# Antibody Fv variants against azurin

The target was azurin: ACDVSIEGNDSMQFNTKSIVVDKTCKEFTINLKHTGKLPKAAMGHNVVVSKKSDESAVATDGMKAGLNNDYVKAGDERVIAHTSVIGGGETDSVTFDVSKLKEGEDYAFFCSFPGHWSIMKGTIELGS

Starting Fv (heavy chain H: and light chain L:, each numbered sequentially): VH: QVQLVQSGAEVKKPGASVKVSCKASGYTSDFLYIHWVRQAPGQGLEWMGYILINYGHTKYNEKFKGKATMTSDTSASTAYMELSSLRSDDTAVYYCARQVPLGTRTMDYWGQGTTVTVSS VL: DIVMTQSPSTLSASVGDRVTITCKASQSILIFLAWYQQKPGKAPKLLISDADRLESGVPSRFSGSGSGTEFTLTISSLQPDDFATYFCQQYLLYPWTFGQGTKLEIK

Modelled complex:
């Protein structure tokens, strides 16, 4: 399939640590659902995709960018894709060109909300 | 101006319970995180957990699960922490502190502390 | 749990001295480190967040540096008001943890 559904909750957990992108897909869609009840300002979640080596810097710059910018630095070229920050009961989706993922490179997905990305993270990779 | 005012000192016997309050004022956000930090006599600081007052959402340091219970009263902008089955090593000053809203996750305003003394 | 270790535990210095207090984390905490000052009988006071960001109202003689596992708090010219106990604290992972403290005493 050329999409995945991911849940984030009020305990700062994603429901998966691994996304496998079918290499036959031209585009891939990440569907995020916040299954908690807390508002986005207190326990917001997004999904941000970048190279694993860029994760820390993207997250740190995102924290400075603030909630109004979805905790992602505006125009951050290290970011392959990101959803908006959503609160409990909300959903959001992002679609990106699969050609942005190179074989042999390590990629990550994470929540860039302050304090979340060290826990709410995983790998994203091309499959067979 | 933000203020956190805690309840007064308590002297308790082993086995008793105590409930400490922390009333917040001068704060207009719905997202008031109140952290609890203890300091035993002559010792450093220990983070116990937090509560989000308007929602009752809590996070505990595992060390204090079963010992501490954090609750809140949204209408009074007050956080509570109850310590149960008190022992002499629960003797400490207990601080409440607010987390900076929307920004760094640090504690910028602290209550004056509540001394709890447990002696037989 | 992330262990925060401060050194020295006690530091004696004179007014006007430059002092440095160090804080080591048992694993990388990136930049998620705060420094607090505590005087006897008082609550801690936040001085620095994000390793190097000086809080409003804190004198410019205080500065912080570091990332990863090693951090420093520097006071460039001690004033009488600076004699206190200093704590570092990590807020990357729960449970949040503090260093054991550094008592800065008048020589």
């Amino acid at each position: 399939a050329c999409d995945v559904s991911i849940e984030g909750n009020d305990s700062m957990q994603f429901n998966t640590k691994s996304i496998v992108v079918d290499k036959t897909c031209k585009e891939f869609t990440i569907n995020l659902k916040h299954t908690g009840k807390l508002p986005k300002a207190a326990m917001g979640h997004n999904v941000v995709v970048s190279k694993k080596s860029d994760e820390s810097a993207v997250a740190t710059d995102g924290m400075k960018a603030g909630l109004n910018n979805d905790y992602v630095k505006a125009g951050d070229e290290r970011v392959i894709a990101h959803t908006s920050v959503i609160g409990g009961g909300e959903t959001d989706s992002v679609t990106f060109d699969v050609s942005k993922l190179k074989e042999g490179e390590d990629y990550a997905f994470f929540c860039s909300f302050p304090g979340h990305w060290s826990i709410m993270k995983g790998t994203i990779e091309l499959g067979s | 101006q933000v203020q956190l005012v805690q309840s007064g000192a308590e002297v308790k016997k082993p086995g008793a319970s105590v409930k400490v309050s922390c009333k917040a004022s001068g704060y207009t956000s719905d997202f008031l995180y109140i952290h609890w930090v203890r300091q035993a006599p002559g010792q450093g600081l220990e983070w116990m957990g937090y509560i989000l007052i308007n929602y009752g959402h809590t996070k505990y340091n595992e060390k204090f699960k079963g010992k501490a219970t954090m609750t809140s009263d949204t209408s009074a902008s007050t956080a509570y922490m109850e310590l149960s089955s008190l022992r002499s090593d629960d003797t400490a000053v207990y601080y409440c502190a607010r987390q900076v809203p929307l920004g760094t996750r640090t504690m910028d305003y602290w209550g004056q502390g509540t001394t709890v003394t447990v002696s037989s | 749990d992330i262990v925060m270790t401060q050194s020295p535990s006690t530091l004696s210095a004179s007014v006007g001295d430059r002092v440095t207090i160090t804080c080591k984390a048992s694993q990388s905490i990136l930049i998620f480190l705060a420094w607090y000052q505590q005087k006897p009988g008082k609550a801690p006071k936040l001085l620095i967040s994000d390793a190097d960001r000086l809080e409003s109202g804190v004198p410019s003689r205080f500065s912080g540096s570091g990332s990863g596992t090693e951090f420093t708090l520097t006071i460039s010219s001690l004033q009488p008001d600076d004699f206190a106990t200093y704590f570092c604290q990590q807020y990357l992972l729960y449970p949040w943890t503090f260093g054991q403290g550094t008592k800065l005493e008048i020589k």

The structures and binding effects described here may be plausible, but all were computed rather than measured.

Design 1. H:L52T replaced a leucine in CDR-H2 of the starting Fv, which could not be placed reliably on azurin and so had no assignable contacts. The substitution reduced predicted affinity for the target. The variant's position was equally uncertain, leaving no structural explanation, and the starting Fv remained the parent sequence.

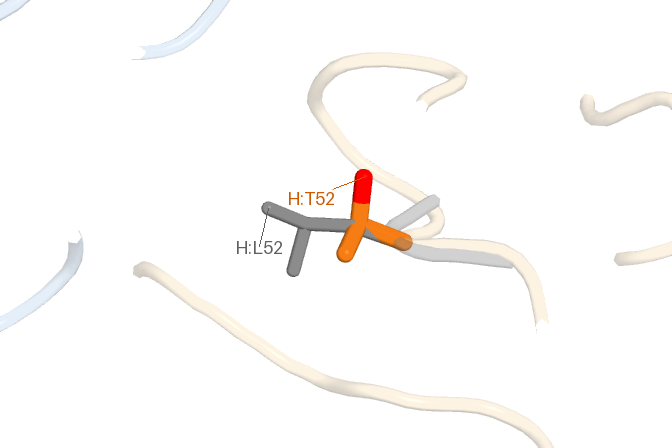
H:L52T with the old binder laid onto the new pose, old side chain gray and new orange; azurin residues, blue in close-ups, are too distant to be drawn. The close-ups each come from a single predicted structure, whose polar contacts are dashed; a bond that most other predictions lack is treated as absent in the text.

Design 2. L:F32L exchanged a CDR-L1 phenylalanine, whose contacts were likewise unknown, for a smaller aliphatic residue. When it was introduced into the parent sequence, predicted binding improved. The Fv now took up a defined position, with L:Leu32 against azurin Met63. A branched hydrocarbon may have fitted beside the flexible methionine more easily than a rigid ring. The mutation was carried forward.

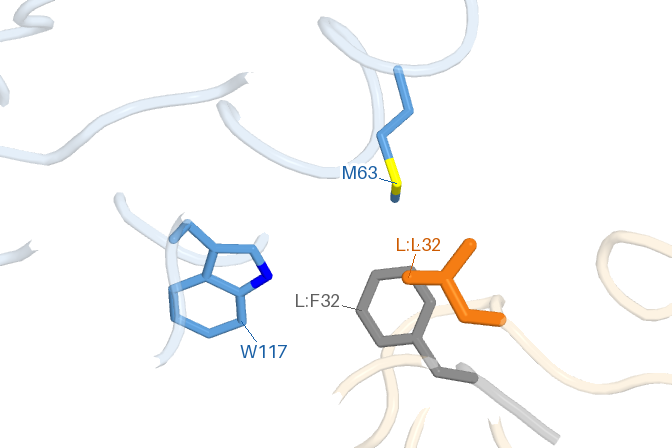
L:F32L with azurin Met63 and Trp117.

Design 3. H:R105G removed a CDR-H3 side chain that hydrogen-bonded to the backbone of azurin Met63 and lay against both Met63 and Pro114. In this variant, modelled recognition of the target was poorer. No dependable binding mode remained, probably because glycine offered none of arginine's reach and also loosened the loop. H:Arg105 was kept.

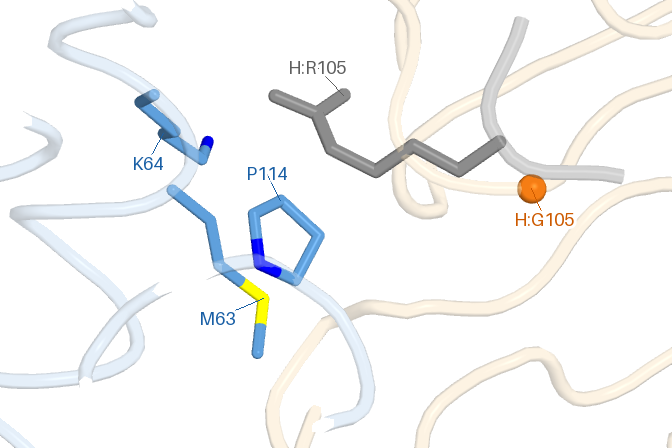
H:R105G with azurin Met63, Lys64 and Pro114.

Design 4. H:Y33F took the hydroxyl off a CDR-H1 tyrosine that touched azurin Ala42 and hydrogen-bonded to its backbone. Predicted binding by the variant surpassed that of the parent sequence. H:Phe33 still met Ala42, without the hydrogen bond. Burying a hydroxyl means stripping water from it, and the bond may not have repaid that cost. The mutation joined L:F32L in the parent sequence.

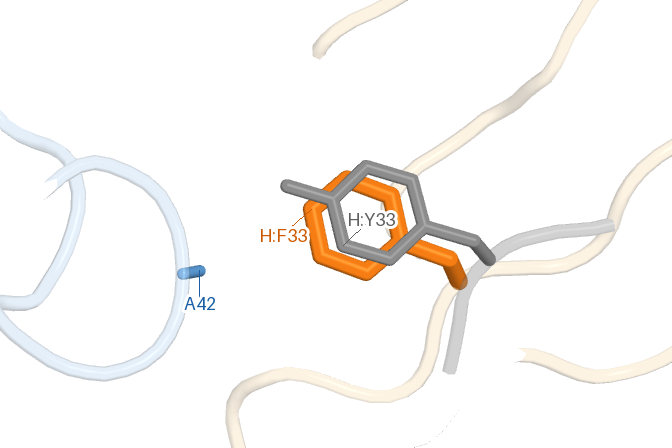
H:Y33F with azurin Ala42.

Design 5. H:R105G was made again in the updated parent sequence, where the arginine rested only on azurin Pro114. With the mutation introduced, the computed complex was much weaker. Once more the Fv had no settled position, suggesting that the arginine's bulk or its effect on loop shape mattered even without the hydrogen bond. The mutation was dropped.

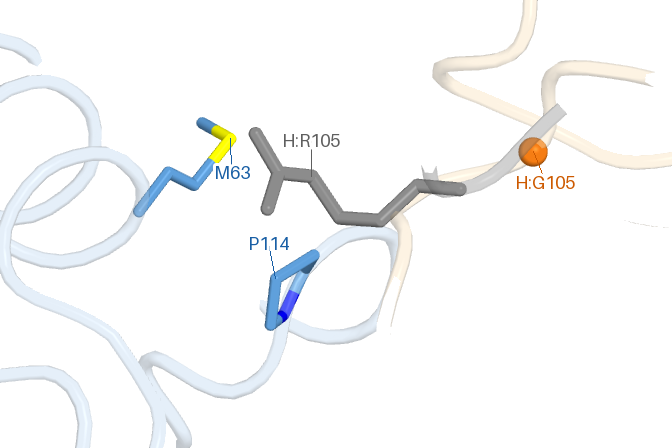
H:R105G laid onto the parent's pose, with azurin Met63 and Pro114.

Design 6. H:Y50R put a positive charge in place of a CDR-H2 tyrosine that only grazed azurin Met43. The substitution lowered predicted affinity. The Fv docked differently, with H:Arg50 against azurin Leu38. A charged group may have been poorly suited to this nonpolar surface, and the tyrosine stayed.

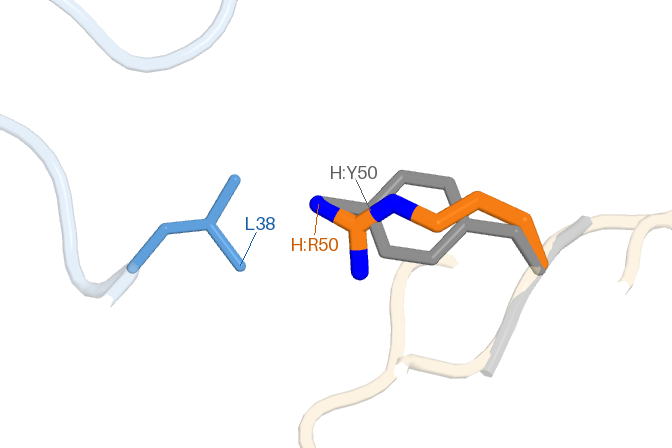
H:Y50R with the old binder laid onto the new pose, beside azurin Leu38.

Design 7. H:Y50K replaced the same tyrosine, at the edge of azurin Met43, with lysine. When it entered the parent sequence, predicted binding declined sharply. No reliable complex emerged. Since neither flexible cation could stand in for it, the ring perhaps supported the neighbouring loops, a role its slight contact with the target would not reveal. The parent sequence was unchanged.

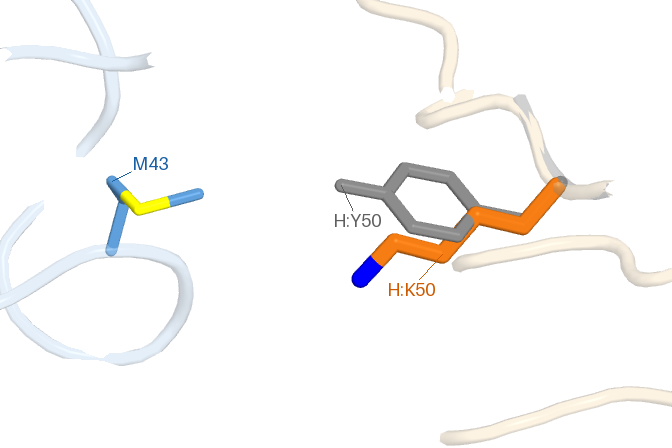
H:Y50K laid onto the parent's pose, with azurin Met43.

Design 8. L:L32N swapped the leucine lying against azurin Met63 for a polar residue of similar size. Modelled recognition of the target was far poorer in this variant, and its placement became uncertain. Being smaller than phenylalanine was apparently not enough, as the methionine seemed to need a nonpolar partner too. L:Leu32 was retained.

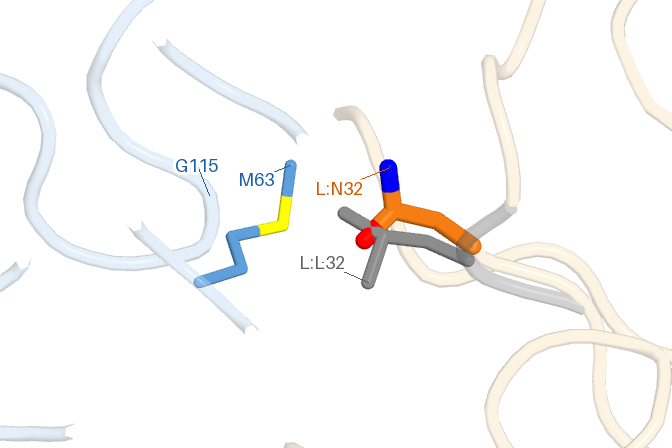
L:L32N laid onto the parent's pose, with azurin Met63 and Gly115.

Design 9. H:H57W enlarged a CDR-H2 histidine that contacted azurin Asp10 and Leu38. Predicted binding by the variant trailed far behind that of the parent sequence. Its contacts could not be assigned with confidence. The indole may have been too bulky, or too hydrophobic, for a site next to an aspartate, and it was not adopted.

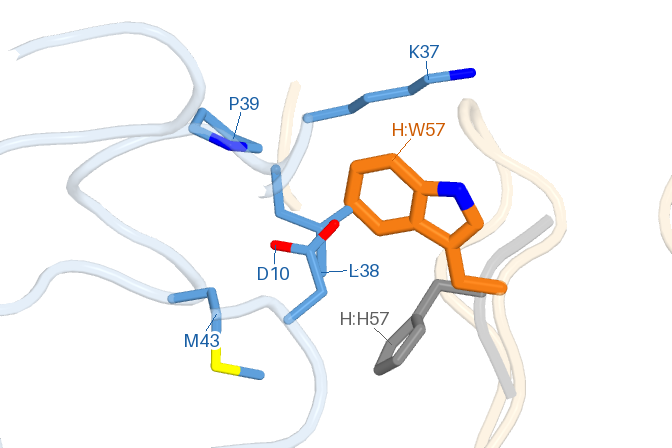
H:H57W laid onto the parent's pose, with azurin Asp10, Lys37, Leu38, Pro39 and Met43.

Design 10. L:I31Q changed the CDR-L1 isoleucine that sat against azurin Thr60. With glutamine there, the modelled complex was much weaker and had no well-defined arrangement. A compact, branched side chain probably covered the threonine better than a long, flexible amide could. The isoleucine stayed.

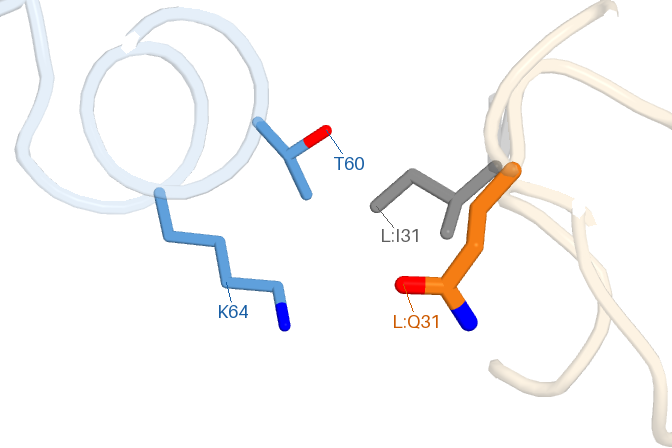
L:I31Q with azurin Thr60 and Lys64.

Design 11. H:F33M traded the ring over azurin Ala42 for a flexible but still nonpolar side chain. The substitution greatly reduced predicted affinity, and the Fv could no longer be located reliably on the target. Both tyrosine and phenylalanine had supported a defined complex, so a flat aromatic face seemed to matter beyond hydrophobicity alone. H:Phe33 was kept.

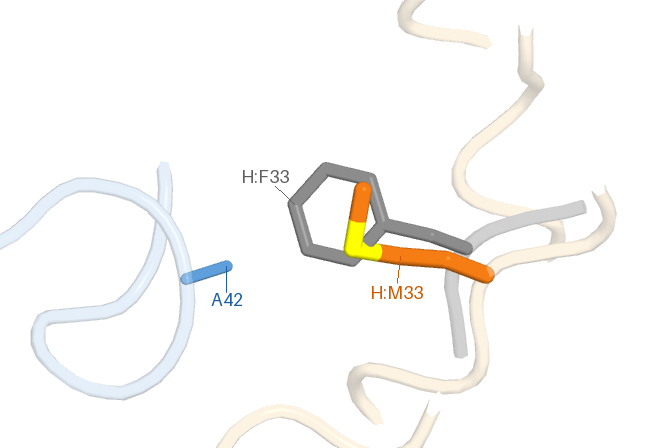
H:F33M with azurin Ala42.

Design 12. H:H57F replaced the histidine beside azurin Asp10 and Leu38 with a purely hydrocarbon ring. On its introduction into the parent sequence, predicted binding fell steeply. No clear binding mode was obtained. Together with the tryptophan result, this suggested that histidine's small size, its polarity or both suited the boundary between an acid and a leucine. The histidine remained.

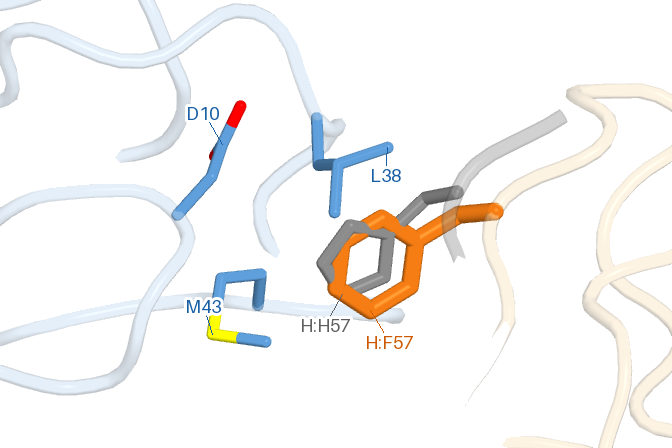
H:H57F with azurin Asp10, Leu38 and Met43.

Design 13. H:P101A altered a CDR-H3 proline that touched azurin Ala41 and Ala42. In this variant, predicted recognition of the target was essentially intact. H:Ala101 reached only Ala41, so neither proline's rigidity nor its contact with Ala42 appeared critical. With no clear gain, the parent sequence kept proline.

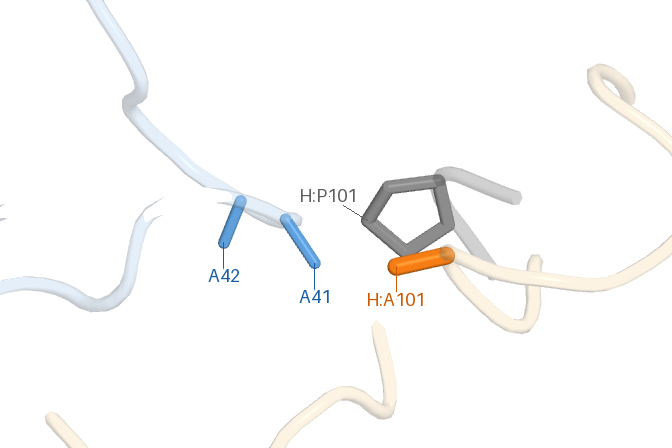
H:P101A with azurin Ala41 and Ala42.

Design 14. L:L92N put an amide in place of the CDR-L3 leucine that leaned on azurin Trp117. Predicted binding by the variant far surpassed that of the parent sequence. The backbone of L:Asn92 hydrogen-bonded to azurin Ser118, and L:Leu30 gained contacts with azurin Ser56 and Met63. Because the bond involved the main chain, asparagine probably helped indirectly, by letting the light-chain loops settle closer to the target. The mutation was carried forward.

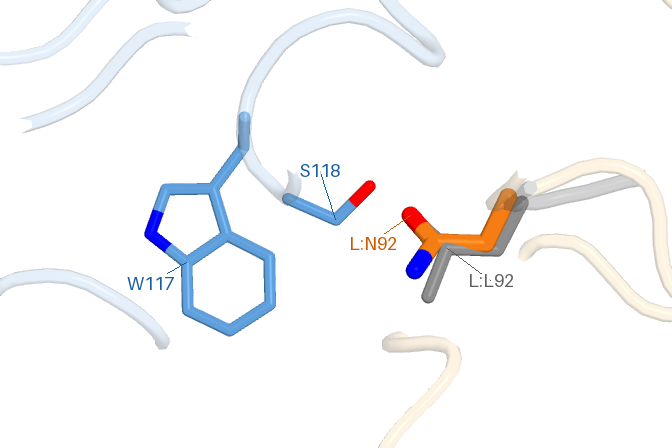
L:L92N with azurin Trp117 and Ser118.

Design 15. H:R105Y replaced the arginine, which in this parent sequence bonded to the backbone of azurin Met63 and touched Pro114. With tyrosine introduced, the computed complex was much weaker. H:Tyr105 lay against azurin Phe113 and Pro114 and hydrogen-bonded to the Pro114 backbone, while L:Ile31 reached azurin Lys64. However, H:Phe31 lost azurin Pro39 and H:Leu102 lost azurin Ala41. The ring's local gains may have come at the expense of the wider heavy-chain fit, and arginine was retained.

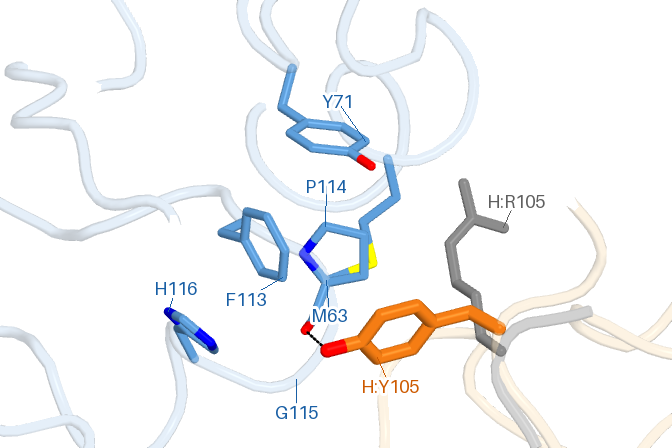
H:R105Y with azurin Met63, Tyr71, Phe113, Pro114, Gly115 and His116.

Design 16. L:N92F placed an aromatic ring at the position whose backbone bonded to azurin Ser118. The substitution strongly reduced predicted affinity. L:Phe92 touched azurin Trp117 and Ser118 but lacked that hydrogen bond. H:Arg105 also lost its bond to azurin Met63, and L:Leu30 parted from azurin Ser56. Like leucine, this larger hydrophobic residue may have kept the surrounding loops from seating fully. The asparagine stayed.

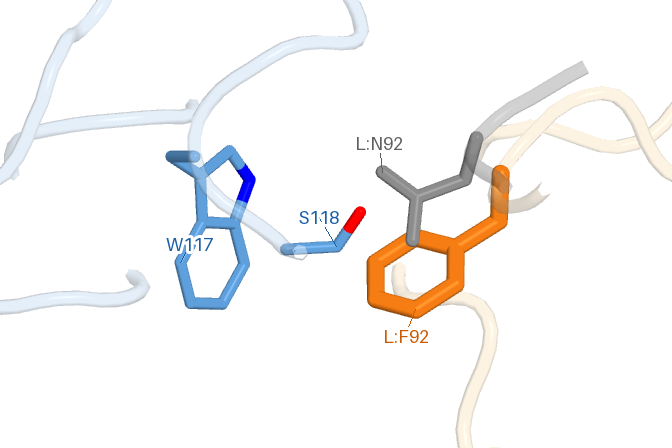
L:N92F with azurin Trp117 and Ser118.

The best design overall was design 14, H:Y33F + L:F32L + L:L92N. It was predicted to bind far better than the starting Fv, and its interface was modelled with confidence.

Final sequence: VH: QVQLVQSGAEVKKPGASVKVSCKASGYTSDFLFIHWVRQAPGQGLEWMGYILINYGHTKYNEKFKGKATMTSDTSASTAYMELSSLRSDDTAVYYCARQVPLGTRTMDYWGQGTTVTVSS VL: DIVMTQSPSTLSASVGDRVTITCKASQSILILLAWYQQKPGKAPKLLISDADRLESGVPSRFSGSGSGTEFTLTISSLQPDDFATYFCQQYNLYPWTFGQGTKLEIK

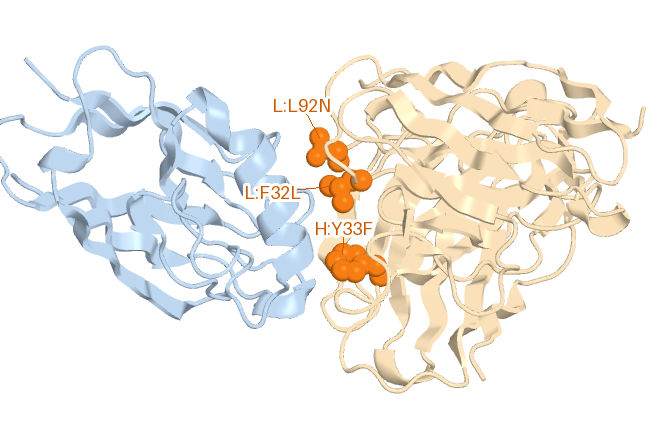
The whole final complex, with azurin pale blue, the Fv pale orange and the side chains that differ from the start as orange spheres.

The predictions favored a largely nonpolar binding surface with a few well-placed polar groups. In the heavy chain, H:Phe31, H:Phe33, H:Leu52, H:Tyr55, H:Pro101 and H:Leu102 together covered azurin Leu38, Pro39, Ala41 and Ala42. The preferred side chains were an aromatic ring without a hydroxyl at H:33, leucine over threonine at H:52, a small polar ring at H:57 beside azurin Asp10, and arginine at H:105, spanning azurin Pro114 and the Met63 backbone. Position H:101 tolerated alanine.

In the light chain, the predictions favored branched aliphatic residues at L:31 and L:32, against azurin Thr60 and Met63, and asparagine at L:92, by azurin Ser118. L:Leu30, L:Leu93 and L:Tyr94 extended the interface to azurin Trp117, Ile119 and Met12, respectively, but were never varied. The models argued against amides at L:31 or L:32, phenylalanine at L:32, large hydrophobic residues at L:92, methionine at H:33, positive charge at H:50, bigger rings at H:57, and glycine or tyrosine at H:105.